A glutamate on a helix of the target draws more of this binder's residues than any other part of the site. It is acidic, and around it lie the greasy side chains of neighbouring helices and the edge of a strand. What should a binder place against such a surface? The target is RelE, a toxin from Pseudomonadota, best known for cutting messenger RNA on the ribosome. The binder is a nanobody, a single antibody domain that makes contact mostly through three loops, CDR1 to CDR3.

Structures and outcomes alike are computed, not measured: the effect of each sequence change is inferred from how a structure prediction model scores the interface. Whether any of these designs really binds is unknown.

Target, RelE: MAFVIRYYSVDVQSGIASLPASLIARYIALTERMIDYGPNLGAPHTKALGDGLFELRLKSADGIARVFFALQAGQIIVMLHSLVKKNQKTPPRDLRLAVSRLQEIRRAPR
Starting nanobody: EVQLVESGGGLVQAGGSLRLSCVASGITLENNQLAWYRQPPGNERDWVATIFLGHTAYADSVKGRFTVSRDNAKNTLYLQMNSLEPEDTATYYCWDHFSRIWGQGTLVTVSS

Folding the sequences together gives this model.
């Protein structure tokens, strides 16, 4: 059964669409692979961050980005937050935002 | 009822062109991540092309030959296929990442 993609908000969707073009191309290609192989694509493409949070890792000539996502029942991938990386570690504020949004979608019924 | 309906397939000689259409009803495609997939005879379904908010991406095997586009007023996804090769022979499906809907497919046969 194929997975589908939802977004936490229109702002998350717009944020991903505002990434540099080659990083958007990577986002598209990797999300299409999730249809065939499931959302855990493994290194170097995805990483489990614990407690149901995952990160999609985008790398291209234009730089590096991360898209945080979680899974909901019914094979739904929910995109929670994206950022362009400026150093090797994810800033704590971006991680906290993704965690907060994960907690929020877990408390809200569908 | 939500439906995606592909059309435009047929028999074409190698080097030729076809334009496929995928018309949606019961949903609006405007902001969705929309894709074309194809299933060659006796093989698994393969990703072909995707459009997301005006951005496009293509499988390596079709880059430069295929173009995906969308007409939001007609709620329709298109695939322009140029320089067709026999290995492009497949049933082509459209896919909507939001609604988890596949169309029924349209057959493209490319003769040598």
């Amino acid at each position: 059964m194929a997975f589908v993609i939802r977004y936490y908000s229109v702002d998350v969707q717009s944020g991903i669409a505002s990434l540099p073009a080659s990083l958007i191309a990577r986002y598209i290609a990797l999300t299409e692979r999730m249809i065939d192989y499931g959302p855990n694509l493994g290194a170097p493409h995805t990483k489990a961050l614990g407690d149901g949070l995952f990160e999609l890792r985008l790398k291209s000539a234009d730089g590096i980005a991360r898209v945080f996502f979680a899974l909901q029942a019914g094979q739904i991938i929910v995109m929670l937050h994206s950022l362009v990386k400026k150093n090797q570690k994810t800033p704590p504020r971006d991680l906290r935002l993704a965690v907060s949004r994960l907690q929020e979608i877990r408390r809200a019924p569908r | 009822e939500v439906q995606l309906v592909e059309s435009g397939g047929g028999l074409v000689q190698a080097g030729g062109s076809l334009r496929l259409s995928c018309v949606a009803s019961g949903i609006t495609l405007e902001n969705n991540q929309l894709a074309w997939y194809r299933q060659p005879p006796g093989n698994e379904r393969d990703w072909v092309a995707t459009i997301f908010l005006g951005h496009t991406a293509y499988a390596d095997s079709v880059k430069g030959r295929f173009t995906v586009s969308r007409d939001n007023a007609k709620n329709t996804l298109y695939l322009q296929m140029n320089s067709l090769e026999p290995e492009d022979t497949a049933t082509y499906y459209c896919w909507d990442h939001f609604s988890r809907i596949w169309g029924q497919g349209t057959l493209v046969t490319v003769s040598s």

Residues are numbered sequentially along each chain, not by an antibody scheme. The glutamate is Glu32 of the target. Each trial changes the best design so far, called the baseline, which at first is the starting nanobody.

Trial 1 is L53I/R100E. Leu53, in CDR2, packs against the target's Gln13 and Ala17. Arg100, in CDR3, lies against Val4, and its side chain hydrogen-bonds to the backbone of Gly74. Is the L53I/R100E variant predicted to bind the target better or worse than the baseline?

Result: Worse, by a large predicted margin. The model finds no placement it trusts, so no new contacts can be read. R100E reverses a charge and probably forfeits arginine's contacts, but the two mutations are not separated. The baseline stays.

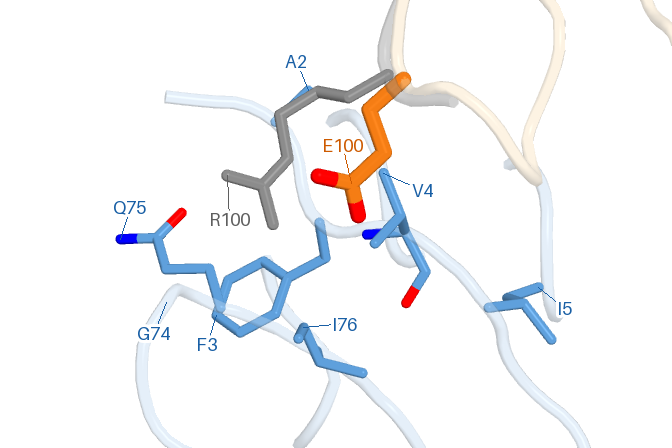
Close-up of R100E laid onto the earlier design's pose, with the old side chain gray, the new one orange and target residues, including Val4 and Gly74, blue. Dashes in these pictures mark polar contacts in a single prediction; the text counts only contacts that most of the models share.

Trial 2 is A35L, alone. Ala35, in CDR1, makes only marginal contact with the target's Glu32. In which direction is A35L predicted to shift affinity for the target?

Result: Downward, and far. The variant has no reliable modelled pose. A likely reason is that leucine puts a larger, greasy side chain beside an acid and offers it neither charge nor hydrogen bond. Ala35 is kept.

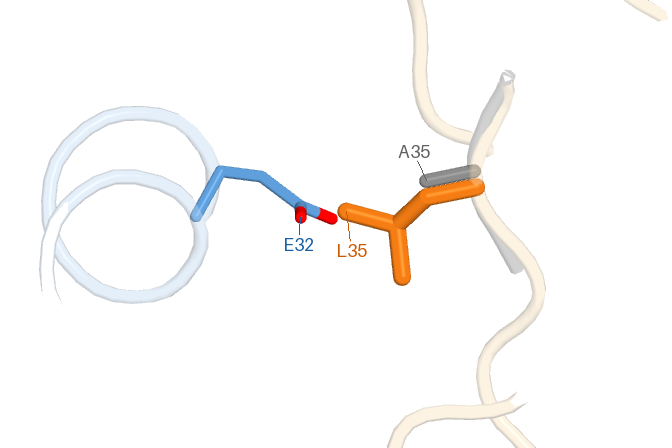
Close-up of A35L laid onto the earlier design's pose, with the target's Glu32.

Trial 3 is F52L, also alone. Phe52, in CDR2, packs among the target's Tyr7, Gln13, Tyr27 and Ile28. Is the binder predicted to bind the target better with F52L?

Result: No, much worse. The model is no longer sure where the binder sits. Leucine is still hydrophobic but has no aromatic ring, so the ring itself probably matters in this pocket. Phe52 remains.

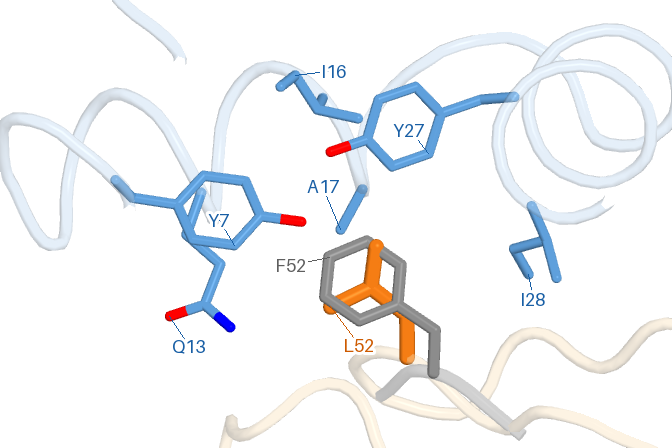
Close-up of F52L, with target residues including Tyr7, Gln13, Tyr27 and Ile28.

Trial 4 is H55V/H97L/R100Q. His55, in CDR2, hydrogen-bonds through its side chain to the backbone of Ala17 and packs on Ile24. His97, in CDR3, pairs backbone to backbone with Ile5, packs on Ile5, Glu32 and Ile35, and hydrogen-bonds to Glu32. Arg100 has the contacts described in trial 1. Would H55V/H97L/R100Q be expected to compromise the binder's hold on the target?

Result: Yes, severely, by the prediction. The interface can't be modelled with confidence. Valine and leucine can't replace the side-chain hydrogen bonds of the two histidines, which may contribute, though the trial can't say which mutation does the harm. All three are dropped.

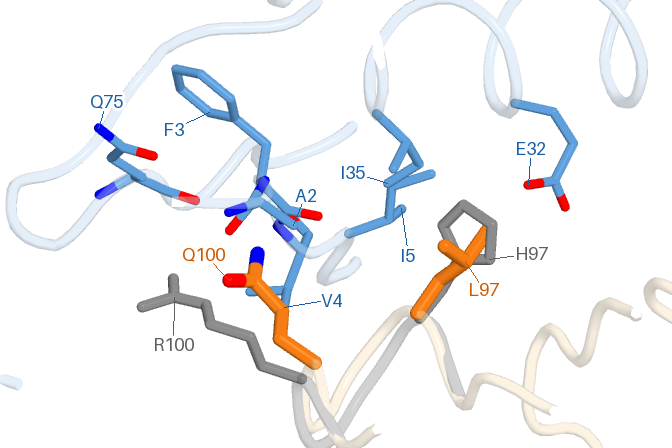
Close-up of H97L and R100Q laid onto the earlier design's pose, with target residues including Val4, Ile5, Glu32 and Ile35.

Trial 5 takes one of those positions by itself, with H55L. His55 still bonds to the backbone of Ala17 and packs on Ile24. If the need is a binder predicted to be at least as good as the baseline, does H55L clear that bar?

Result: No, it falls far short in the prediction, again without a dependable pose. Leucine could still pack on Ile24 but can't hydrogen-bond through its side chain, so a purely greasy residue seems a poor substitute here. His55 stays.

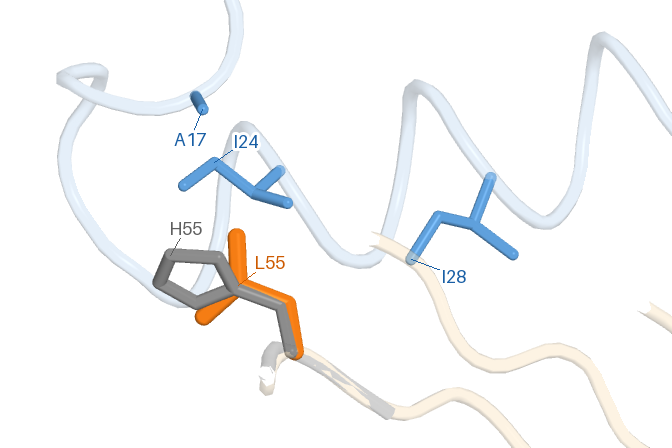
Close-up of H55L laid onto the earlier design's pose, with the target's Ala17, Ile24 and Ile28.

Trial 6 is T50V/F52Y/H55Y, all in CDR2. Thr50 packs on the target's Ile28 and Glu32 and hydrogen-bonds to Glu32. Phe52 and His55 keep the contacts already given. Is this variant predicted to bind better or worse than the baseline?

Result: Much worse, with no settled pose in the model. Valine is close to threonine in size but can't hydrogen-bond to Glu32, which is one possible cost. Tyrosine at 52 keeps an aromatic ring, so this trial alone can't say whether that swap hurts. Nothing is carried forward.

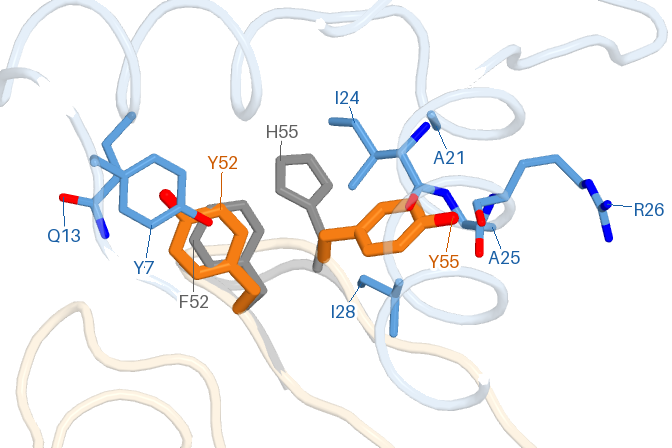
Close-up of F52Y and H55Y laid onto the earlier design's pose, with target residues including Tyr7, Gln13, Ile24 and Ile28.

Trial 7 is A35K/R100W. Ala35 just grazes Glu32, while Arg100 rests on Val4 and bonds to the backbone of Gly74. Which way is A35K/R100W predicted to move affinity?

Result: Downward, by a large amount, and the model can't place the variant reliably. Lysine brings a positive charge near Glu32, yet any benefit is not enough to rescue the pair. Tryptophan gives up arginine's charge, which may be part of the problem. The baseline is unchanged.

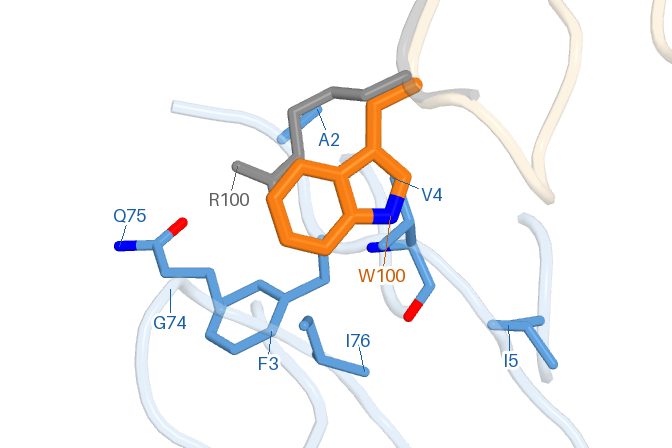
Close-up of R100W laid onto the earlier design's pose, with target residues including Val4, Gly74 and Gln75.

Trial 8 is N31T/F52I. Asn31, in CDR1, hydrogen-bonds through its backbone to the target's Gln13. Phe52 fills the space between Tyr7, Gln13, Tyr27 and Ile28. Does the binder hold the target better with N31T/F52I, according to the prediction?

Result: No, far worse, and no pose stands out. Isoleucine, like the leucine of trial 3, has no ring, which is a plausible cause. The part played by N31T stays open. Both are dropped.

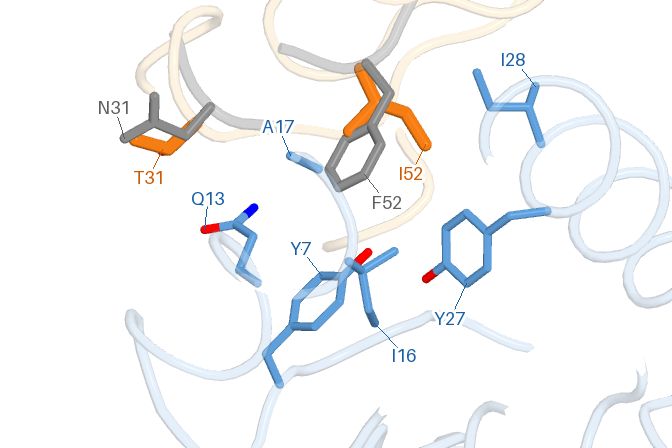
Close-up of F52I and N31T laid onto the earlier design's pose, with target residues including Tyr7, Gln13, Tyr27 and Ile28.

Trial 9 is N31S, alone. Asn31 reaches the target only by that backbone hydrogen bond to Gln13. Would N31S be expected to weaken the hold?

Result: Unlikely; the predicted hold tightens by a large margin. Ser31 makes the same backbone bond to Gln13, and Phe52 now also packs on Ile16. These contacts hardly explain so large a gain. N31S joins the baseline.

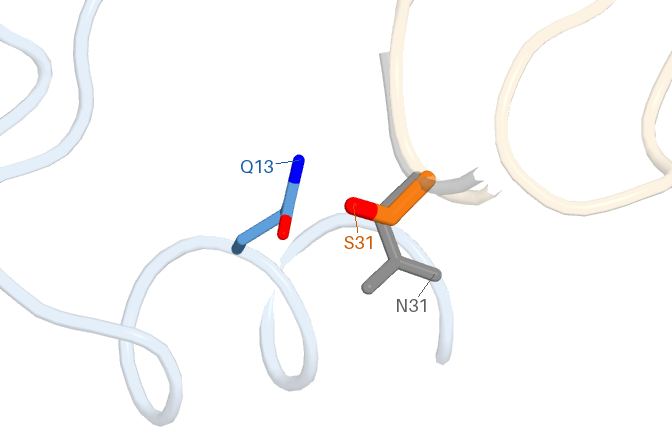
Close-up of N31S, with the target's Gln13.

Trial 10 is Q33R/F52W/H97N. Gln33, in CDR1, hydrogen-bonds to the target's Thr31 and Glu32. Phe52 now touches Tyr7, Gln13, Ile16, Ala17, Tyr27 and Ile28. His97 packs on Ile5, Glu32 and Ile35, hydrogen-bonds to Glu32, and bonds through its backbone to Arg6. Is this variant predicted to be at least as good as the baseline?

Result: Yes, and it surpasses it, by a plain predicted margin. Arg33 forms a salt bridge with Glu32, bonds to Thr31 and the backbone of Ile28, and packs on Ile35. Trp52 keeps Phe52's contacts, adding Ile24 and a hydrogen bond to Gln13. Asn97 bonds through its side chain to the backbone of Phe3 and Ile5. A positive charge facing Glu32 is a likely help, but the three mutations share the credit. All three are carried forward.

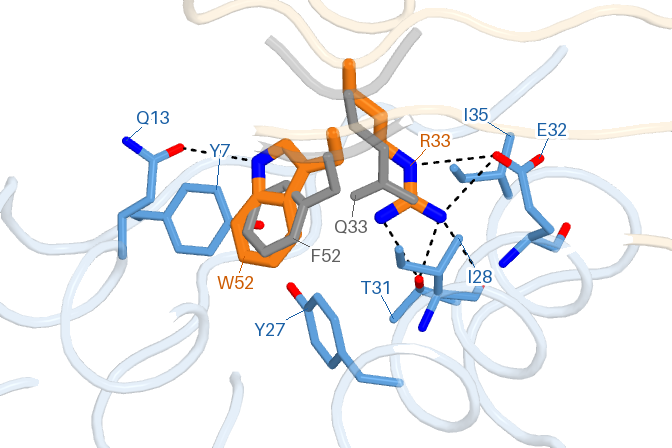
Close-up of F52W and Q33R, with target residues including Gln13, Tyr27, Ile28, Thr31 and Glu32.

Trial 11 is R33K/R100F. Arg33 has the contacts just described. Arg100 packs on Val4 and bonds to the backbone of Ala2 and Gly74. Is R33K/R100F predicted to bind better or worse than the baseline?

Result: Far worse, with the pose lost in the model. Phenylalanine can't make arginine's side-chain hydrogen bonds, a probable cost. Lysine keeps the charge at 33, and its own effect can't be separated. Both arginines stay.

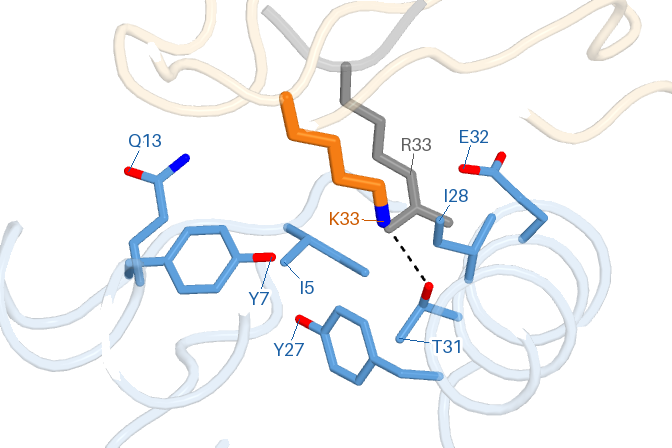
Close-up of R33K, with target residues including Ile28, Thr31 and Glu32.

Trial 12 is R33Q/N97D. Arg33 bridges to Glu32, and Asn97 bonds to the backbone of Phe3 and Ile5 while packing on Val4. What direction does the prediction give for affinity?

Result: Sharply downward, with no trustworthy pose. Glutamine removes a positive charge facing Glu32 and aspartate adds a negative one to the binder, so the charge balance probably suffers. Neither is tested alone, and neither is kept.

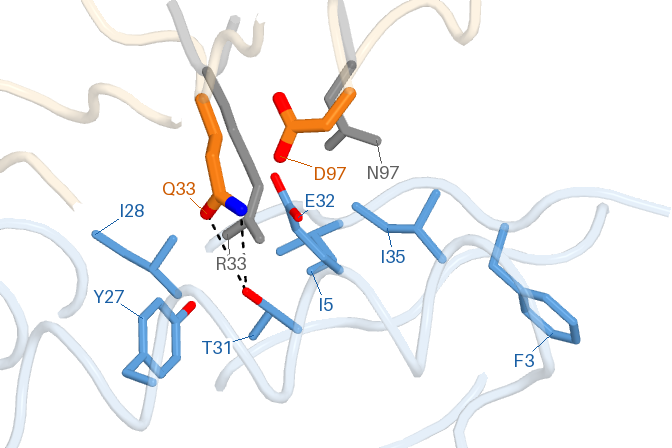
Close-up of R33Q and N97D, with target residues including Phe3, Ile5, Thr31 and Glu32.

Trial 13 is T56R/A57F/F98L. In CDR2, Thr56 only brushes the target's Ala25 and Ile28, and Ala57 packs on the same two residues. In CDR3, Phe98 packs on Arg6. Is the binder predicted to do better with these mutations?

Result: No, worse, though not drastically. Phe57 adds contact with Ile24, but Arg56 has no lasting contact and Leu98 loses Arg6. Losing the aromatic ring at 98 may outweigh the gain at 57; the trial can't prove it. The baseline holds.

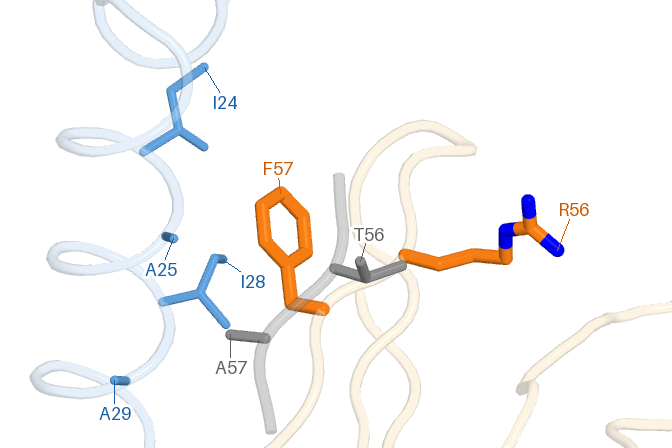
Close-up of A57F and T56R, with the target's Ile24, Ala25, Ile28 and Ala29.

Trial 14 is A35R/A57V. Ala35 is still only at the fringe of Glu32, and Ala57 packs on Ala25 and Ile28. Would A35R/A57V be likely to loosen the binder's grip?

Result: Unlikely; the grip is predicted to tighten, by a plain margin. Arg35 forms salt bridges with Glu32 and Asp36 and bonds to the backbone of Glu32. Val57 makes only slight contact with Ile28. Tyr37, in the framework, loses its hydrogen bonds to both acids. Opposite charges offer a likely reason, though the mutations arrive together. Both join the baseline.

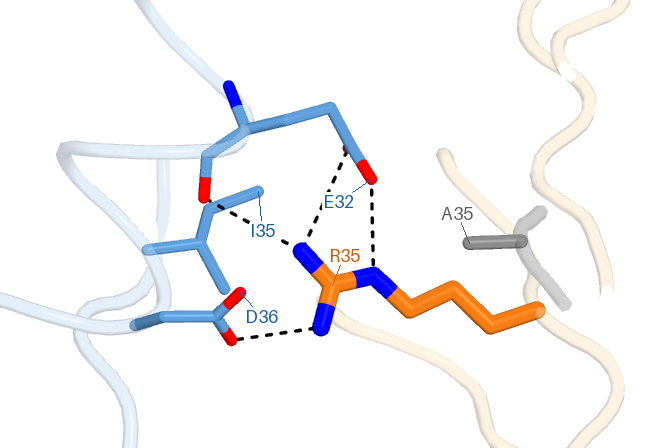
Close-up of A35R, with the target's Glu32, Ile35 and Asp36.

Trial 15 is R35K/N97L/F98L. Arg35 bridges to both acids, Asn97 bonds to the backbone of Phe3 and Ile5 and packs on Ile35, and Phe98 packs on Arg6. Does this variant match the baseline in the prediction?

Result: No, it falls far short. Lys35 keeps the salt bridge with Glu32 but not the one with Asp36. Leu97 still packs on Ile35 without the hydrogen bonds, which leucine's side chain can't form. Leu98 scarcely meets Val4. The losses probably add up, in unknown shares. None is kept.

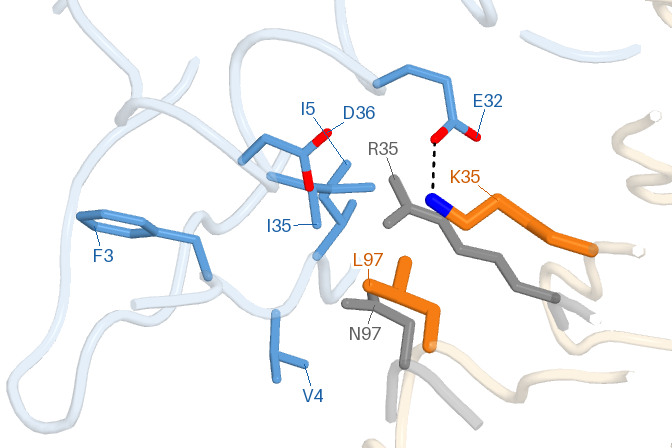
Close-up of N97L and R35K, with target residues including Phe3, Ile5, Glu32 and Asp36.

Trial 16 is S31T/T50H/W95N. Ser31 bonds through its backbone to Gln13, Thr50 packs on and hydrogen-bonds to Glu32, and Trp95, in CDR3, packs on Ala2 and Ile35. Is the variant predicted to bind better or worse than the baseline?

Result: Much worse. Thr31 is left with a faint contact to Gln13. His50 keeps a hydrogen bond to Glu32 and packs on Ile28. Asn95 has no stable contact, and replacing a large aromatic residue with a small polar one is a likely cost, though not an isolated one. The baseline stays.

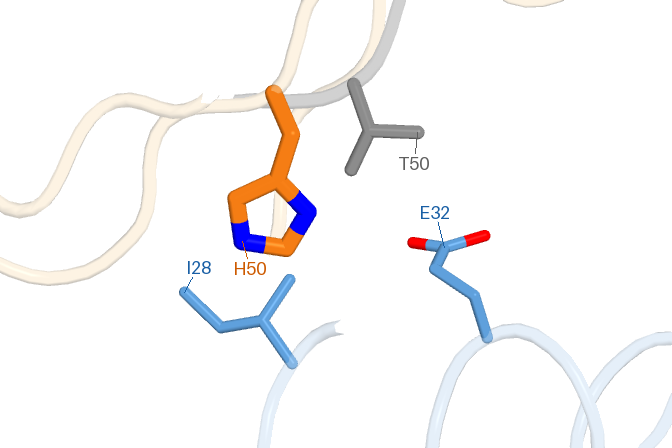
Close-up of T50H, with the target's Ile28 and Glu32.

Trial 17 is R35A, alone, which removes the side chain that bridges to Glu32 and Asp36. Which way does predicted affinity move?

Result: Downward, by a plain margin. Ala35 makes no firm contact. Tyr37 regains its hydrogen bonds to both acids, but this does not make up the difference. Alanine has no charge to offer two acids, which fits the loss. Arg35 stays.

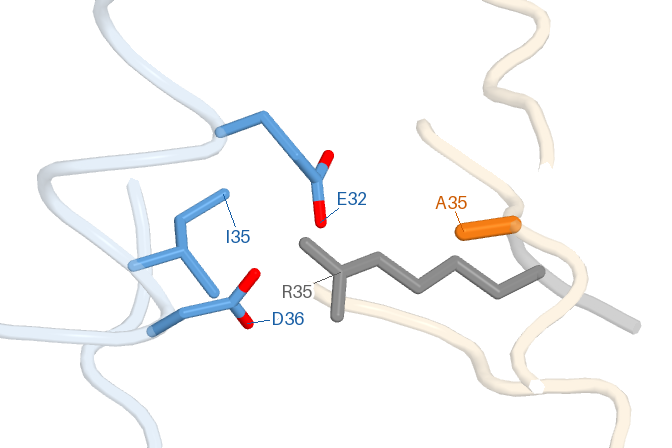
Close-up of R35A, with the target's Glu32, Ile35 and Asp36.

Trial 18 is R33K/R100L. Arg33 bridges to Glu32, bonds to Thr31 and packs on Ile35. Arg100 packs on Met1 and Val4 and bonds to the backbone of Ala2 and Gly74. Is the binder predicted to improve with R33K/R100L?

Result: No, it becomes far worse. Lys33 keeps only the hydrogen bond to Thr31, and Leu100 only the packing on Val4. The lost polar contacts probably matter, but the two positions change together. Both arginines remain.

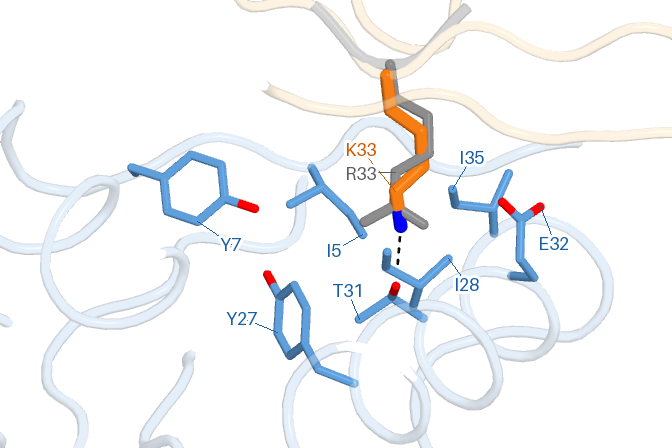
Close-up of R33K, with target residues including Ile28, Thr31, Glu32 and Ile35.

Trial 19 is R35Y/F98V. Arg35 bridges to Glu32 and Asp36, and Phe98 packs on Arg6. Would R35Y/F98V be expected to compromise the hold?

Result: Yes, by a plain predicted margin. Tyr35 packs on and hydrogen-bonds to Glu32 but no longer reaches Asp36, and Val98 only skims Val4 and Ile5. Tyrosine is not positively charged, so it can't replace the salt bridges, a likely part of the loss. The baseline is unchanged.

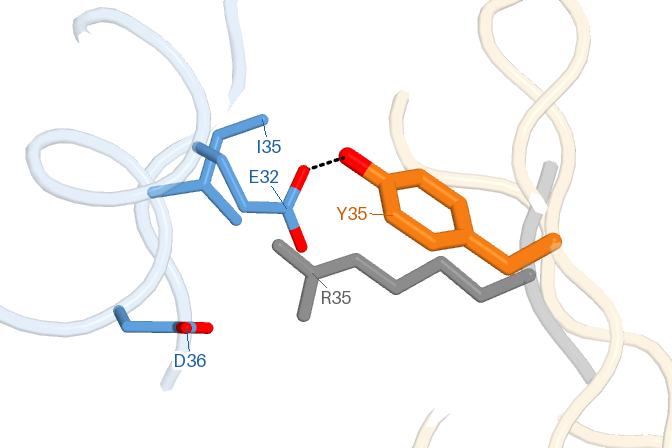
Close-up of R35Y, with the target's Glu32, Ile35 and Asp36.

Which design is the overall best? It is the one from trial 14, carrying N31S, Q33R, A35R, F52W, A57V and H97N. It is predicted to bind far better than the starting nanobody, through an interface modelled with confidence.

Final nanobody: EVQLVESGGGLVQAGGSLRLSCVASGITLESNRLRWYRQPPGNERDWVATIWLGHTVYADSVKGRFTVSRDNAKNTLYLQMNSLEPEDTATYYCWDNFSRIWGQGTLVTVSS

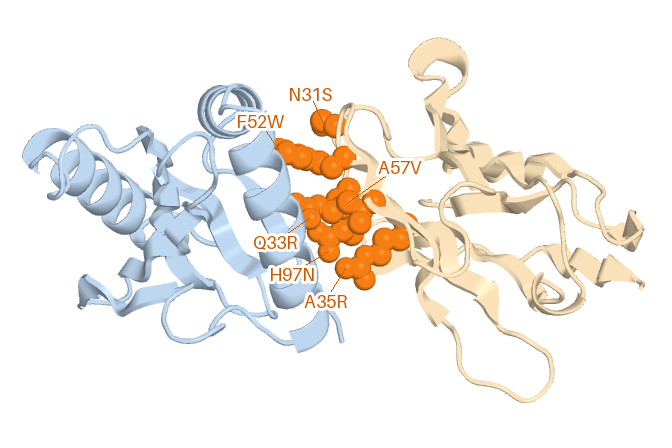
The whole final complex, with the target pale blue, the binder pale orange and the side chains that differ from the start shown as orange spheres.

What, then, does this target want from a binder? Above all, the predictions favor positive charge facing Glu32 and Asp36. Arginine at 35 has the clearest support, since removing it alone costs predicted affinity, and leucine there fails alone in the starting design. Arginine at 33 arrives with a gain, and lysine or glutamine there appears only in failing combinations.

What belongs among Tyr7, Gln13, Tyr27 and Ile28? A large aromatic residue at 52. Leucine fails there alone and isoleucine fails in company, while tryptophan comes with an improvement. Tyrosine fails only alongside other changes, so it remains unsettled. Nearby, histidine at 55 is best kept: leucine fails alone, and valine and tyrosine fail in company.

What suits the strand edge and the loops beside it? Asparagine at 97, whose side chain bonds to the backbone of Phe3 and Ile5, and arginine at 100, which does the same with Ala2 and Gly74. Leucine or aspartate at 97, and every replacement tried at 100, appear only in losing combinations. The same caution covers Trp95 and Phe98, whose aromatic side chains seem worth keeping.

And the smaller positions? Serine at 31 brings a large predicted gain that its contacts don't explain, while threonine there appears only in failures. Thr50 looks best left alone, though its replacements were never tested singly. At 57, valine accompanies a gain and phenylalanine a loss, a weak hint in favor of modest size. What the predictions most clearly advise against is an uncharged side chain at 35 or a ringless one at 52.